Designing a minibinder against a DUF234 domain-containing protein

The target is a DUF234 domain-containing protein from Phascolarctobacterium succinatutens, and the sequence shown may cover just one domain.

Target sequence: MESGDAGEIYQYVVKPELERFTSYVFEDVCQQYLRKQNRKHDLPFYFTKIGRWWNKTDEIDIMAVDYRQTQILLGECKYKHRSVEVKDLKHFLGKKVAQDKSLYYYFFSKAGYTEQAVAYAAEKGIKAVCLDELV

Starting binder, 94 residues: GLELSYEDGILTITFEDGSTLEIKADPDEESAVLAEHEGEPYLIEIERNNNGDPTAYVTSLEAIYELNLKTNEWTRTPATEGQRVLLLERVRAQ

A model of the two together, with the target as the first chain:
């Protein structure tokens, strides 16, 4: 701690470490939102496990499954100041996930969505969530 | 409020008391700095805006400042509750 007047304590963190850490904070906020919705039974199904998922080619920020593992909620979190575009939603939908399951898609955005992205999400059945809905 | 400028690779944030924070900002590289002034948190992020321009986003509990690093033009918008909560969660996670 520095003793200072106009020279208040300033923290400076190198991009790679802070960016990874900050992304996890937003993902945690999104996951807590889903846990709240789960307790209220406001999701397409009730999940019993939730976490991050990955394989050799793809990563999913949030995956929640019911106890039978027949229903899967997939969540993608975009922590950027630019608006989510249709291309981002297409990339999300293109990720390889287990077949023969009921899939439900959630997208979470810090900065919101373009008008075209909102329309595309509605067309494809993606639940598009904005930052102010998470609090 | 804050005043923002960008010159010769240096982002300068000037607080109301006249003190300054200078940050080296490579417009070709994304970065982030978490700072504190007089007990108030500030998150400084360098990334590209919707037009692809390198841009500095300075988030405080009261407002978000956006400075285009190519044009040196900036705007201020009031912070939403979601933006305040997210900023505070990052501070607590430190």
């Amino acid at each position: 701690m520095e003793s200072g007047d106009a020279g208040e304590i300033y923290q400076y963190v190198v991009k790679p470490e802070l960016e990874r850490f900050t992304s996890y904070v937003f993902e945690d906020v999104c996951q807590q939102y889903l846990r709240k919705q789960n307790r209220k039974h406001d999701l397409p199904f009730y999940f019993t496990k939730i976490g991050r998922w990955w394989n050799k080619t793809d990563e999913i920020d949030i995956m929640a499954v019911d106890y039978r593992q027949t229903q899967i909620l997939l969540g993608e979190c975009k922590y950027k100041h630019r608006s989510v575009e249709v291309k981002d939603l297409k990339h999300f939908l293109g990720k390889k996930v287990a077949q023969d399951k009921s899939l439900y898609y959630y997208f979470f955005s810090k900065a919101g969505y373009t008008e075209q992205a909102v329309a595309y999400a509605a067309e494809k059945g993606i639940k598009a969530v904005c930052l102010d809905e998470l609090v | 409020g804050l005043e923002l400028s960008y010159e010769d690779g240096i982002l300068t944030i000037t607080f109301e008391d006249g003190s300054t924070l200078e940050i080296k900002a490579d417009p070709d590289e994304e970065s982030a700095v978490l700072a504190e002034h007089e007990g108030e948190p500030y998150l400084i992020e360098i990334e590209r805006n919707n037009n692809g321009d390198p841009t500095a986003y300075v988030t405080s509990l009261e407002a978000i400042y956006e400075l285009n690093l190519k044009t040196n033009e900036w705007t201020r918008t009031p912070a939403t509750e979601g933006q305040r909560v997210l900023l505070l969660e990052r501070v607590r996670a430190q």

The site combines a helical surface, including target F21, T22 and F26, with loops carrying target Y79, K80, H81 and K110. The starting binder meets it with strands, loops and a C-terminal helix, and also reaches target Y10 and Y12.

All structures and outcomes here are model predictions, not experimental measurements. Each candidate adds mutations to the baseline, the best binder so far.

1. Q: Assume A32->V and N50->D are introduced. Is binding predicted to drop? A: Yes, it is predicted to drop. On a binder strand, A32 rests against target L18, whereas valine only grazes target V13. In a loop, D50 keeps the hydrogen bond to the target S83 backbone and adds contacts with target R82 and S83. However, binder V33 leaves target Y12, and binder G82 loses its bond to target D132. These losses may outweigh the gains.

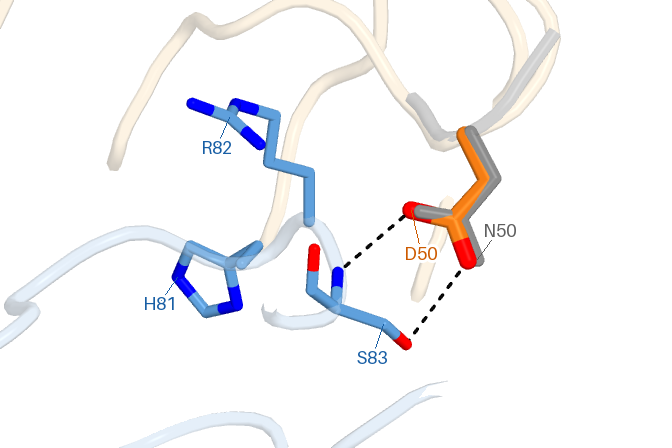
N50->D near target H81, R82 and S83, with the old side chain gray, the new one orange and target residues blue. Here and below, any dashes link polar atoms that lie close in one sampled model; the text counts only contacts that most of the models share.

2. Q: Would you keep the E38->K candidate or drop it? A: Either way; predicted binding hardly shifts, so the baseline stays. Binder loop residue E38 has no stable partner, and lysine only brushes target E8. Backbone hydrogen bonds form with target Y10 and Y12, while binder V33 loses target Y12. Charge seems to matter little at this peripheral spot.

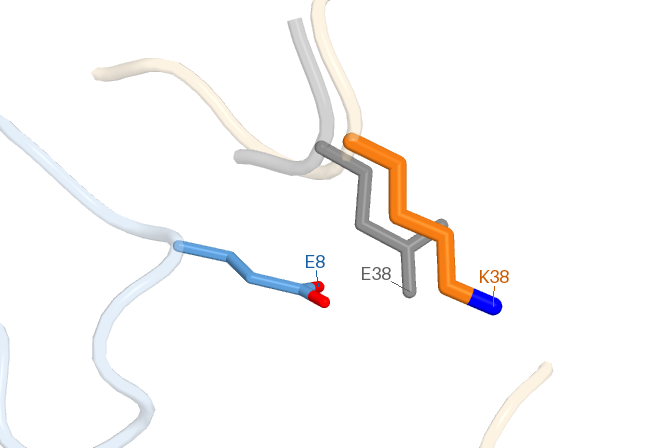
E38->K beside target E8.

3. Q: Does the candidate with E36->Y and Y57->Q retain, exceed or fall short of the baseline's binding? A: It is predicted to fall far short, with no reliable placement on the target. Both are strand positions: binder E36 skims target I9 and Y10, and binder Y57 lies against target H81. Losing that ring contact could be costly, but so could the added bulk at 36.

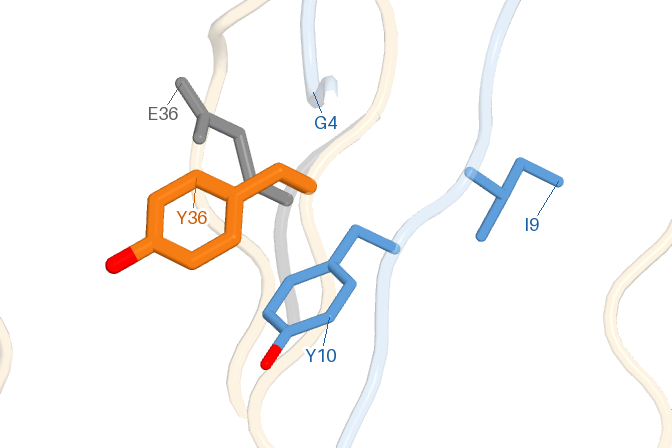
E36->Y near target G4, I9 and Y10.

4. Q: Are N50->Q and E81->K worth making? A: Probably, yes. A gain in binding is predicted, and this becomes the baseline. The longer binder Q50 keeps the bond to the target S83 backbone, lies against target R82 and S83, and hydrogen-bonds to target E85. On the binder helix, E81 only grazes target D132 and V135, while K81 settles against V135. The pose also shifts. Extra reach and one less acid near target D132 may both help.

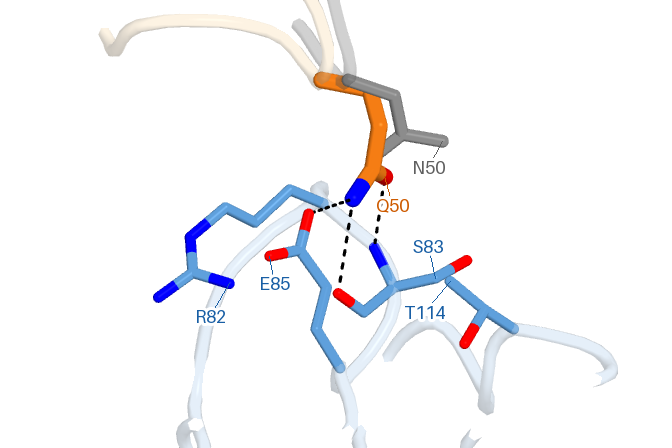
N50->Q with target R82, S83, E85 and T114.

5. Q: Assume E22->I is introduced. Is binding predicted to drop? A: Yes, a drop is predicted. Binder strand residue E22 touches target I9, pairs backbones with target Y10 and hydrogen-bonds to target Q11. Isoleucine keeps only the I9 contact. Its side chain cannot hydrogen-bond, which may loosen this edge of the interface.

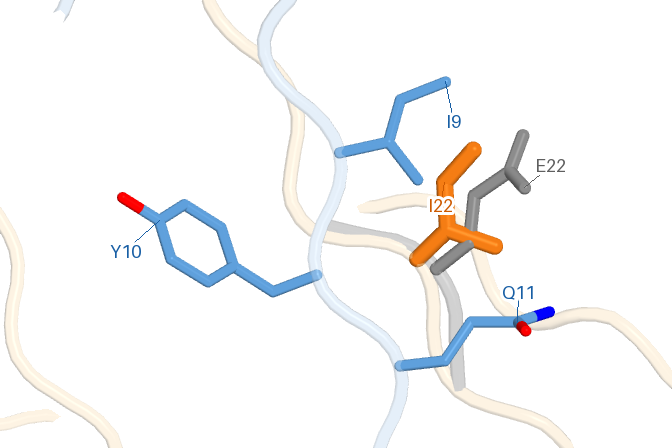
E22->I beside target I9, Y10 and Q11.

6. Q: Would you keep or drop the candidate with Q50->D and L86->P? A: Drop it; predicted binding suffers badly, and the binder finds no dependable pose. Binder L86 normally nestles among target F26, Y79, K110 and L131. Proline would fill less of that space and tends to disrupt helices. The shorter aspartate at 50 may also lose the bond to target E85, so blame cannot be assigned.

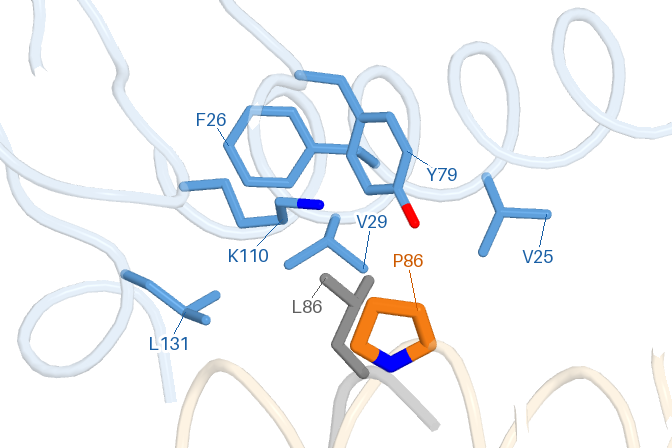
L86->P laid onto the earlier design's pose, with target V25, F26, V29, Y79, K110 and L131.

7. Q: With E30->L and E45->F, does the candidate retain, exceed or fall short of the baseline's binding? A: The prediction falls far short, with no trustworthy complex. Binder loop residue E30 forms a salt bridge with target K80. Binder strand residue E45 forms one with target K110 and hydrogen-bonds to target Y79 and H81. Hydrophobic side chains cannot replace these polar links, which may explain the result.

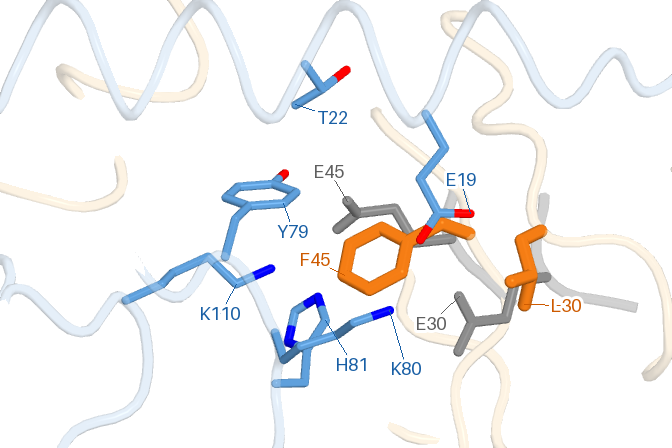
E45->F and E30->L laid onto the earlier design's pose, with target E19, T22, Y79, K80, H81 and K110.

8. Q: Are E45->R and L86->E worth making? A: Probably not; binding is predicted to fall sharply, and the binder's placement is uncertain. Arginine would put a positive charge where binder E45 pairs with target K110. Glutamate would put a negative one where binder L86 meets the largely hydrophobic patch around target F26 and L131. Either mismatch could be enough.

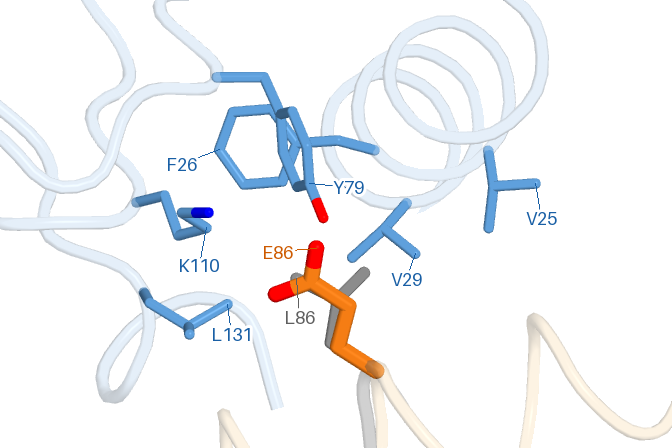
L86->E laid onto the earlier design's pose, with target V25, F26, V29, Y79, K110 and L131.

9. Q: Assume E30->R and A32->M are introduced. Is binding predicted to drop? A: Yes, it is predicted to weaken. Binder R30 turns an unfavorable approach to target E19 into a salt bridge, but gives up the bridge to target K80. Binder residue 32 moves from target L18 and E19 to target T22. The pose shifts and contacts with target E8 disappear, so the new charge pair apparently fails to cover the losses.

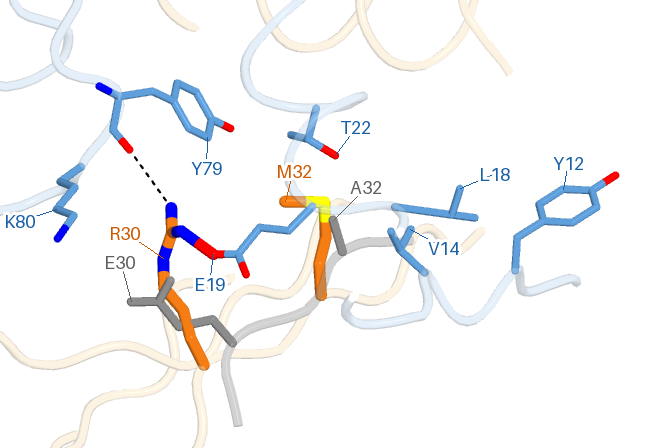
A32->M and E30->R with target Y12, V14, L18, E19, T22, Y79 and K80.

10. Q: Would you keep or drop the candidate with Q83->E and R90->A? A: Keep it; predicted binding improves greatly, making it the baseline. Both mutations lie on the binder helix. Position 83 only skims the target before and after. Binder R90 contacts target F21 and T22, while alanine keeps just F21. Elsewhere, binder L43 reaches target T22, binder A32 meets target R20, and binder E47 forms a salt bridge with R20, although binder E45 loses its bridge to target K110. Removing a bulky positive side chain may make room for target R20, but neither mutation is tested alone.

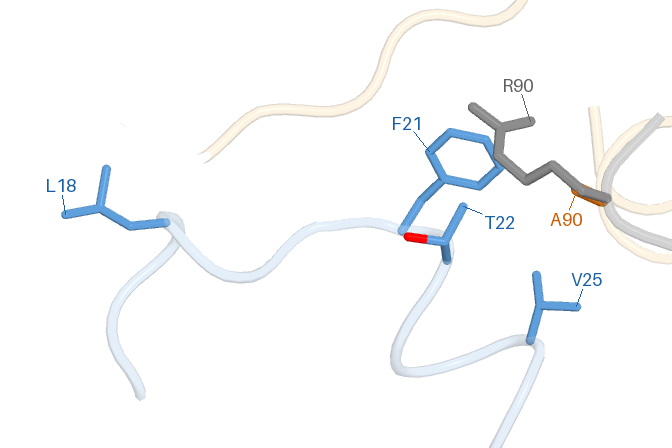
R90->A near target L18, F21, T22 and V25.

11. Q: Does T80->N retain, exceed or fall short of the baseline's binding? A: It is predicted to fall short. Just before the binder helix, T80 hydrogen-bonds to target D132, whereas asparagine finds no lasting partner. The backbone bond from binder G82 to D132 goes too. Threonine's hydroxyl seems well placed to hold this end of the helix against the target.

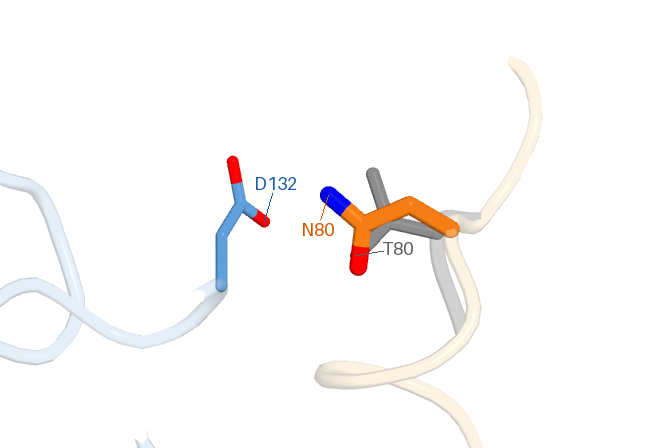
T80->N beside target D132, with the old binder laid onto the candidate's pose.

12. Q: Is V33->Q worth making? A: Probably, yes. Binding is predicted to rise, and the mutation joins the baseline. Binder strand residue V33 has no persistent target contact at this stage, and glutamine only brushes target F21. The contacts do not explain the gain.

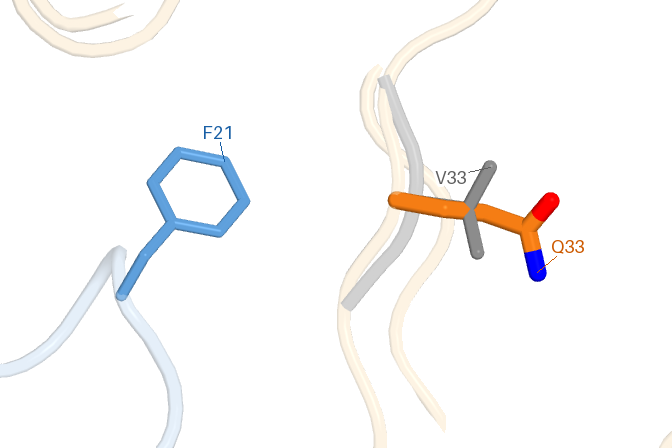
V33->Q near target F21.

13. Q: Assume G82->V is introduced. Is binding predicted to drop? A: Yes, a large drop is predicted. Near the start of the binder helix, valine gains contacts with target L131, D132 and V135 but loses glycine's backbone hydrogen bond to D132. Binder E45 also loses bonds to target T22 and Y79, and binder E30 its bridge to target R20. The added bulk probably prevents a close approach.

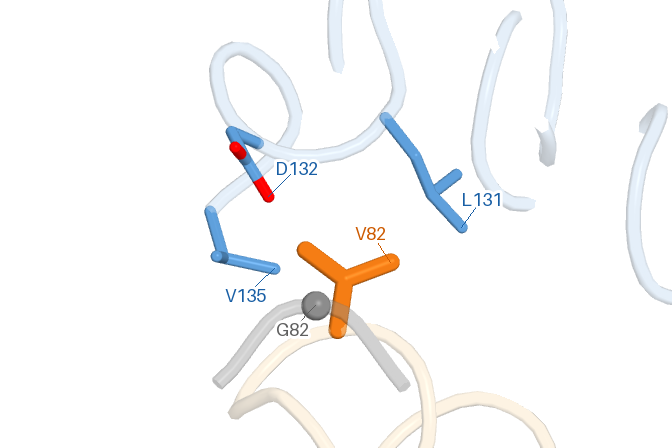
G82->V with target L131, D132 and V135.

14. Q: Would you keep the E83->K candidate or drop it? A: Drop it; predicted binding suffers heavily. Binder E83 lightly touches target K110 and L131, while lysine presses against both. Binder E45 regains its bridge to target K110 but loses target T22, and binder A90 leaves target F21. A positive charge beside target K110 may unsettle the helix's fit.

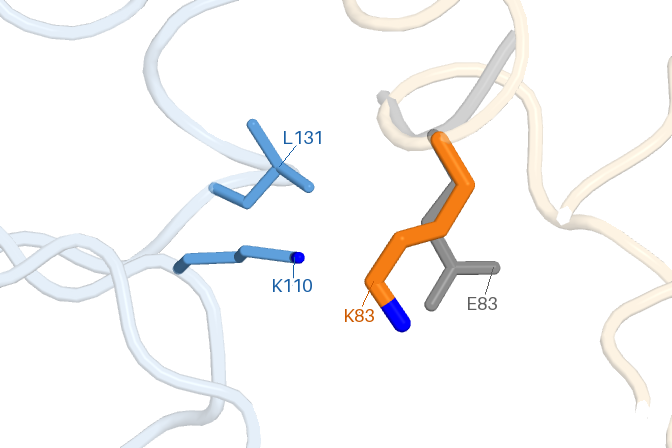
E83->K beside target K110 and L131.

15. Q: Does S31->Y retain, exceed or fall short of the baseline's binding? A: The prediction falls short. Binder strand residue S31 grazes target R20, while tyrosine lies against target V14. Binder E30 loses its salt bridge to target R20, and binder E47 no longer rests against that arginine. The large ring seems to gain its contact at the expense of more useful ones.

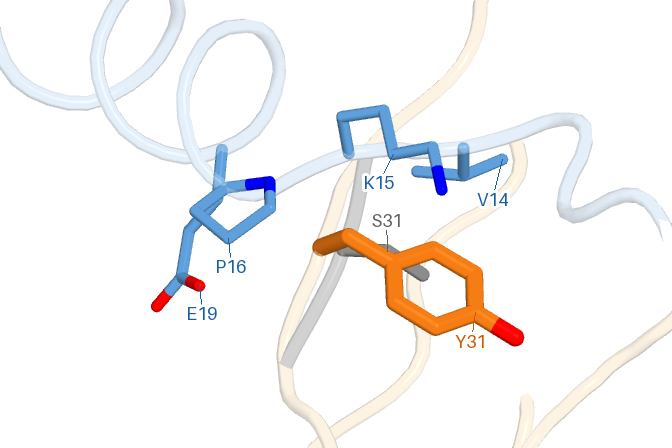
S31->Y near target V14, K15, P16 and E19, with the old binder laid onto the candidate's pose.

16. Q: Are S31->N and L86->A worth making? A: Probably not; binding is predicted to fall steeply. Binder N31 brushes target E19 instead of R20. Binder A86 hardly reaches target Y79 and loses leucine's contacts with target F26, K110 and L131. The pose shifts, and binder E30 and A32 lose target R20. The unfilled hydrophobic patch is a likely cause, though N31 may contribute.

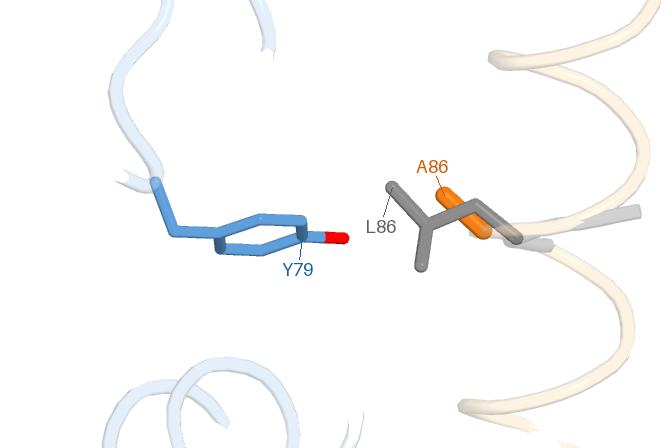
L86->A near target Y79, with the old binder laid onto the candidate's pose.

17. Q: Assume E45->I and E47->Q are introduced. Is binding predicted to drop? A: Yes, it is predicted to drop a long way. These neighbors on a binder strand both form salt bridges with target R20, and neither replacement does. Binder I45 touches target Y79 and H81 but loses the hydrogen bonds to them and to target T22. Binder Q47 still bonds to target H81, yet the pose shifts. The negative charges appear important.

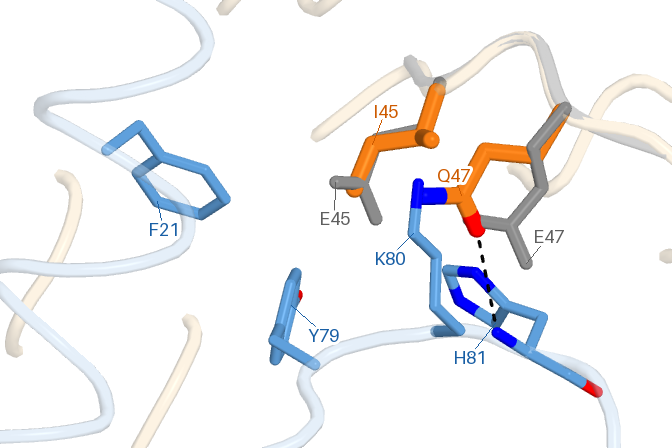
E47->Q and E45->I with target F21, Y79, K80 and H81, with the old binder laid onto the candidate's pose.

18. Q: Would you keep or drop the candidate with E47->G and Y57->I? A: Drop it; predicted binding is much weaker. Binder G47 gives up glutamate's contacts with target R20 and K80 and only skims target H81. Binder I57 still touches H81, as tyrosine does. The pose shifts, and binder E30 and A32 lose target R20. The missing glutamate is the likelier cause, though it is not isolated.

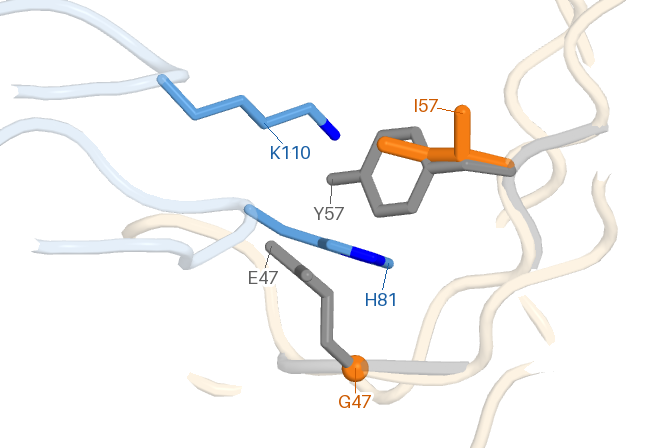
E47->G and Y57->I near target H81 and K110, with the old binder laid onto the candidate's pose.

The best design overall is candidate 12, carrying V33->Q, N50->Q, E81->K, Q83->E and R90->A. Its interface is modelled with confidence, and it is predicted to bind far better than the starting binder.

Final sequence: GLELSYEDGILTITFEDGSTLEIKADPDEESAQLAEHEGEPYLIEIERNQNGDPTAYVTSLEAIYELNLKTNEWTRTPATKGERVLLLEAVRAQ

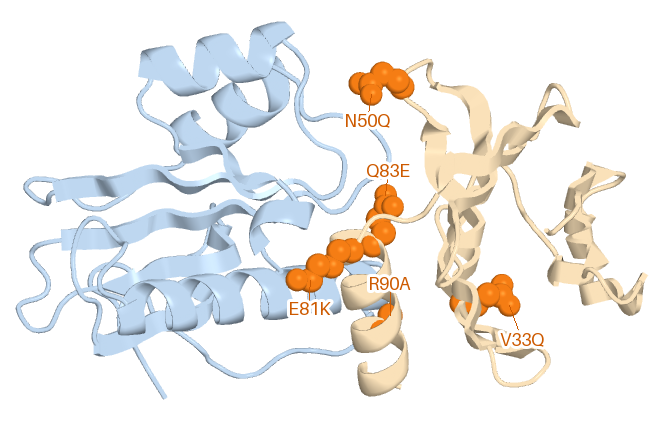
The whole final complex, with the target pale blue, the binder pale orange and side chains that differ from the start as orange spheres.

For this target, the predictions favor acidic side chains at binder positions 30, 45 and 47. These surround target R20 and also engage target T22, Y79, K80 and H81. They favor a sizeable hydrophobic residue at binder 86, where leucine meets target F26, Y79 and L131. Binder Y57 rests against target H81, and binder Q50 reaches target S83 and E85. Much of this evidence comes from paired mutations, so individual contributions remain uncertain.

On and just before the binder helix, the predictions favor T80 and G82 for hydrogen bonding to target D132, and E83 together with a small residue at 90, facing target F21. They argue against bulk at binder 31 or 82, lysine at 83, isoleucine at 22, and any added contact that costs the polar network around target R20 or D132.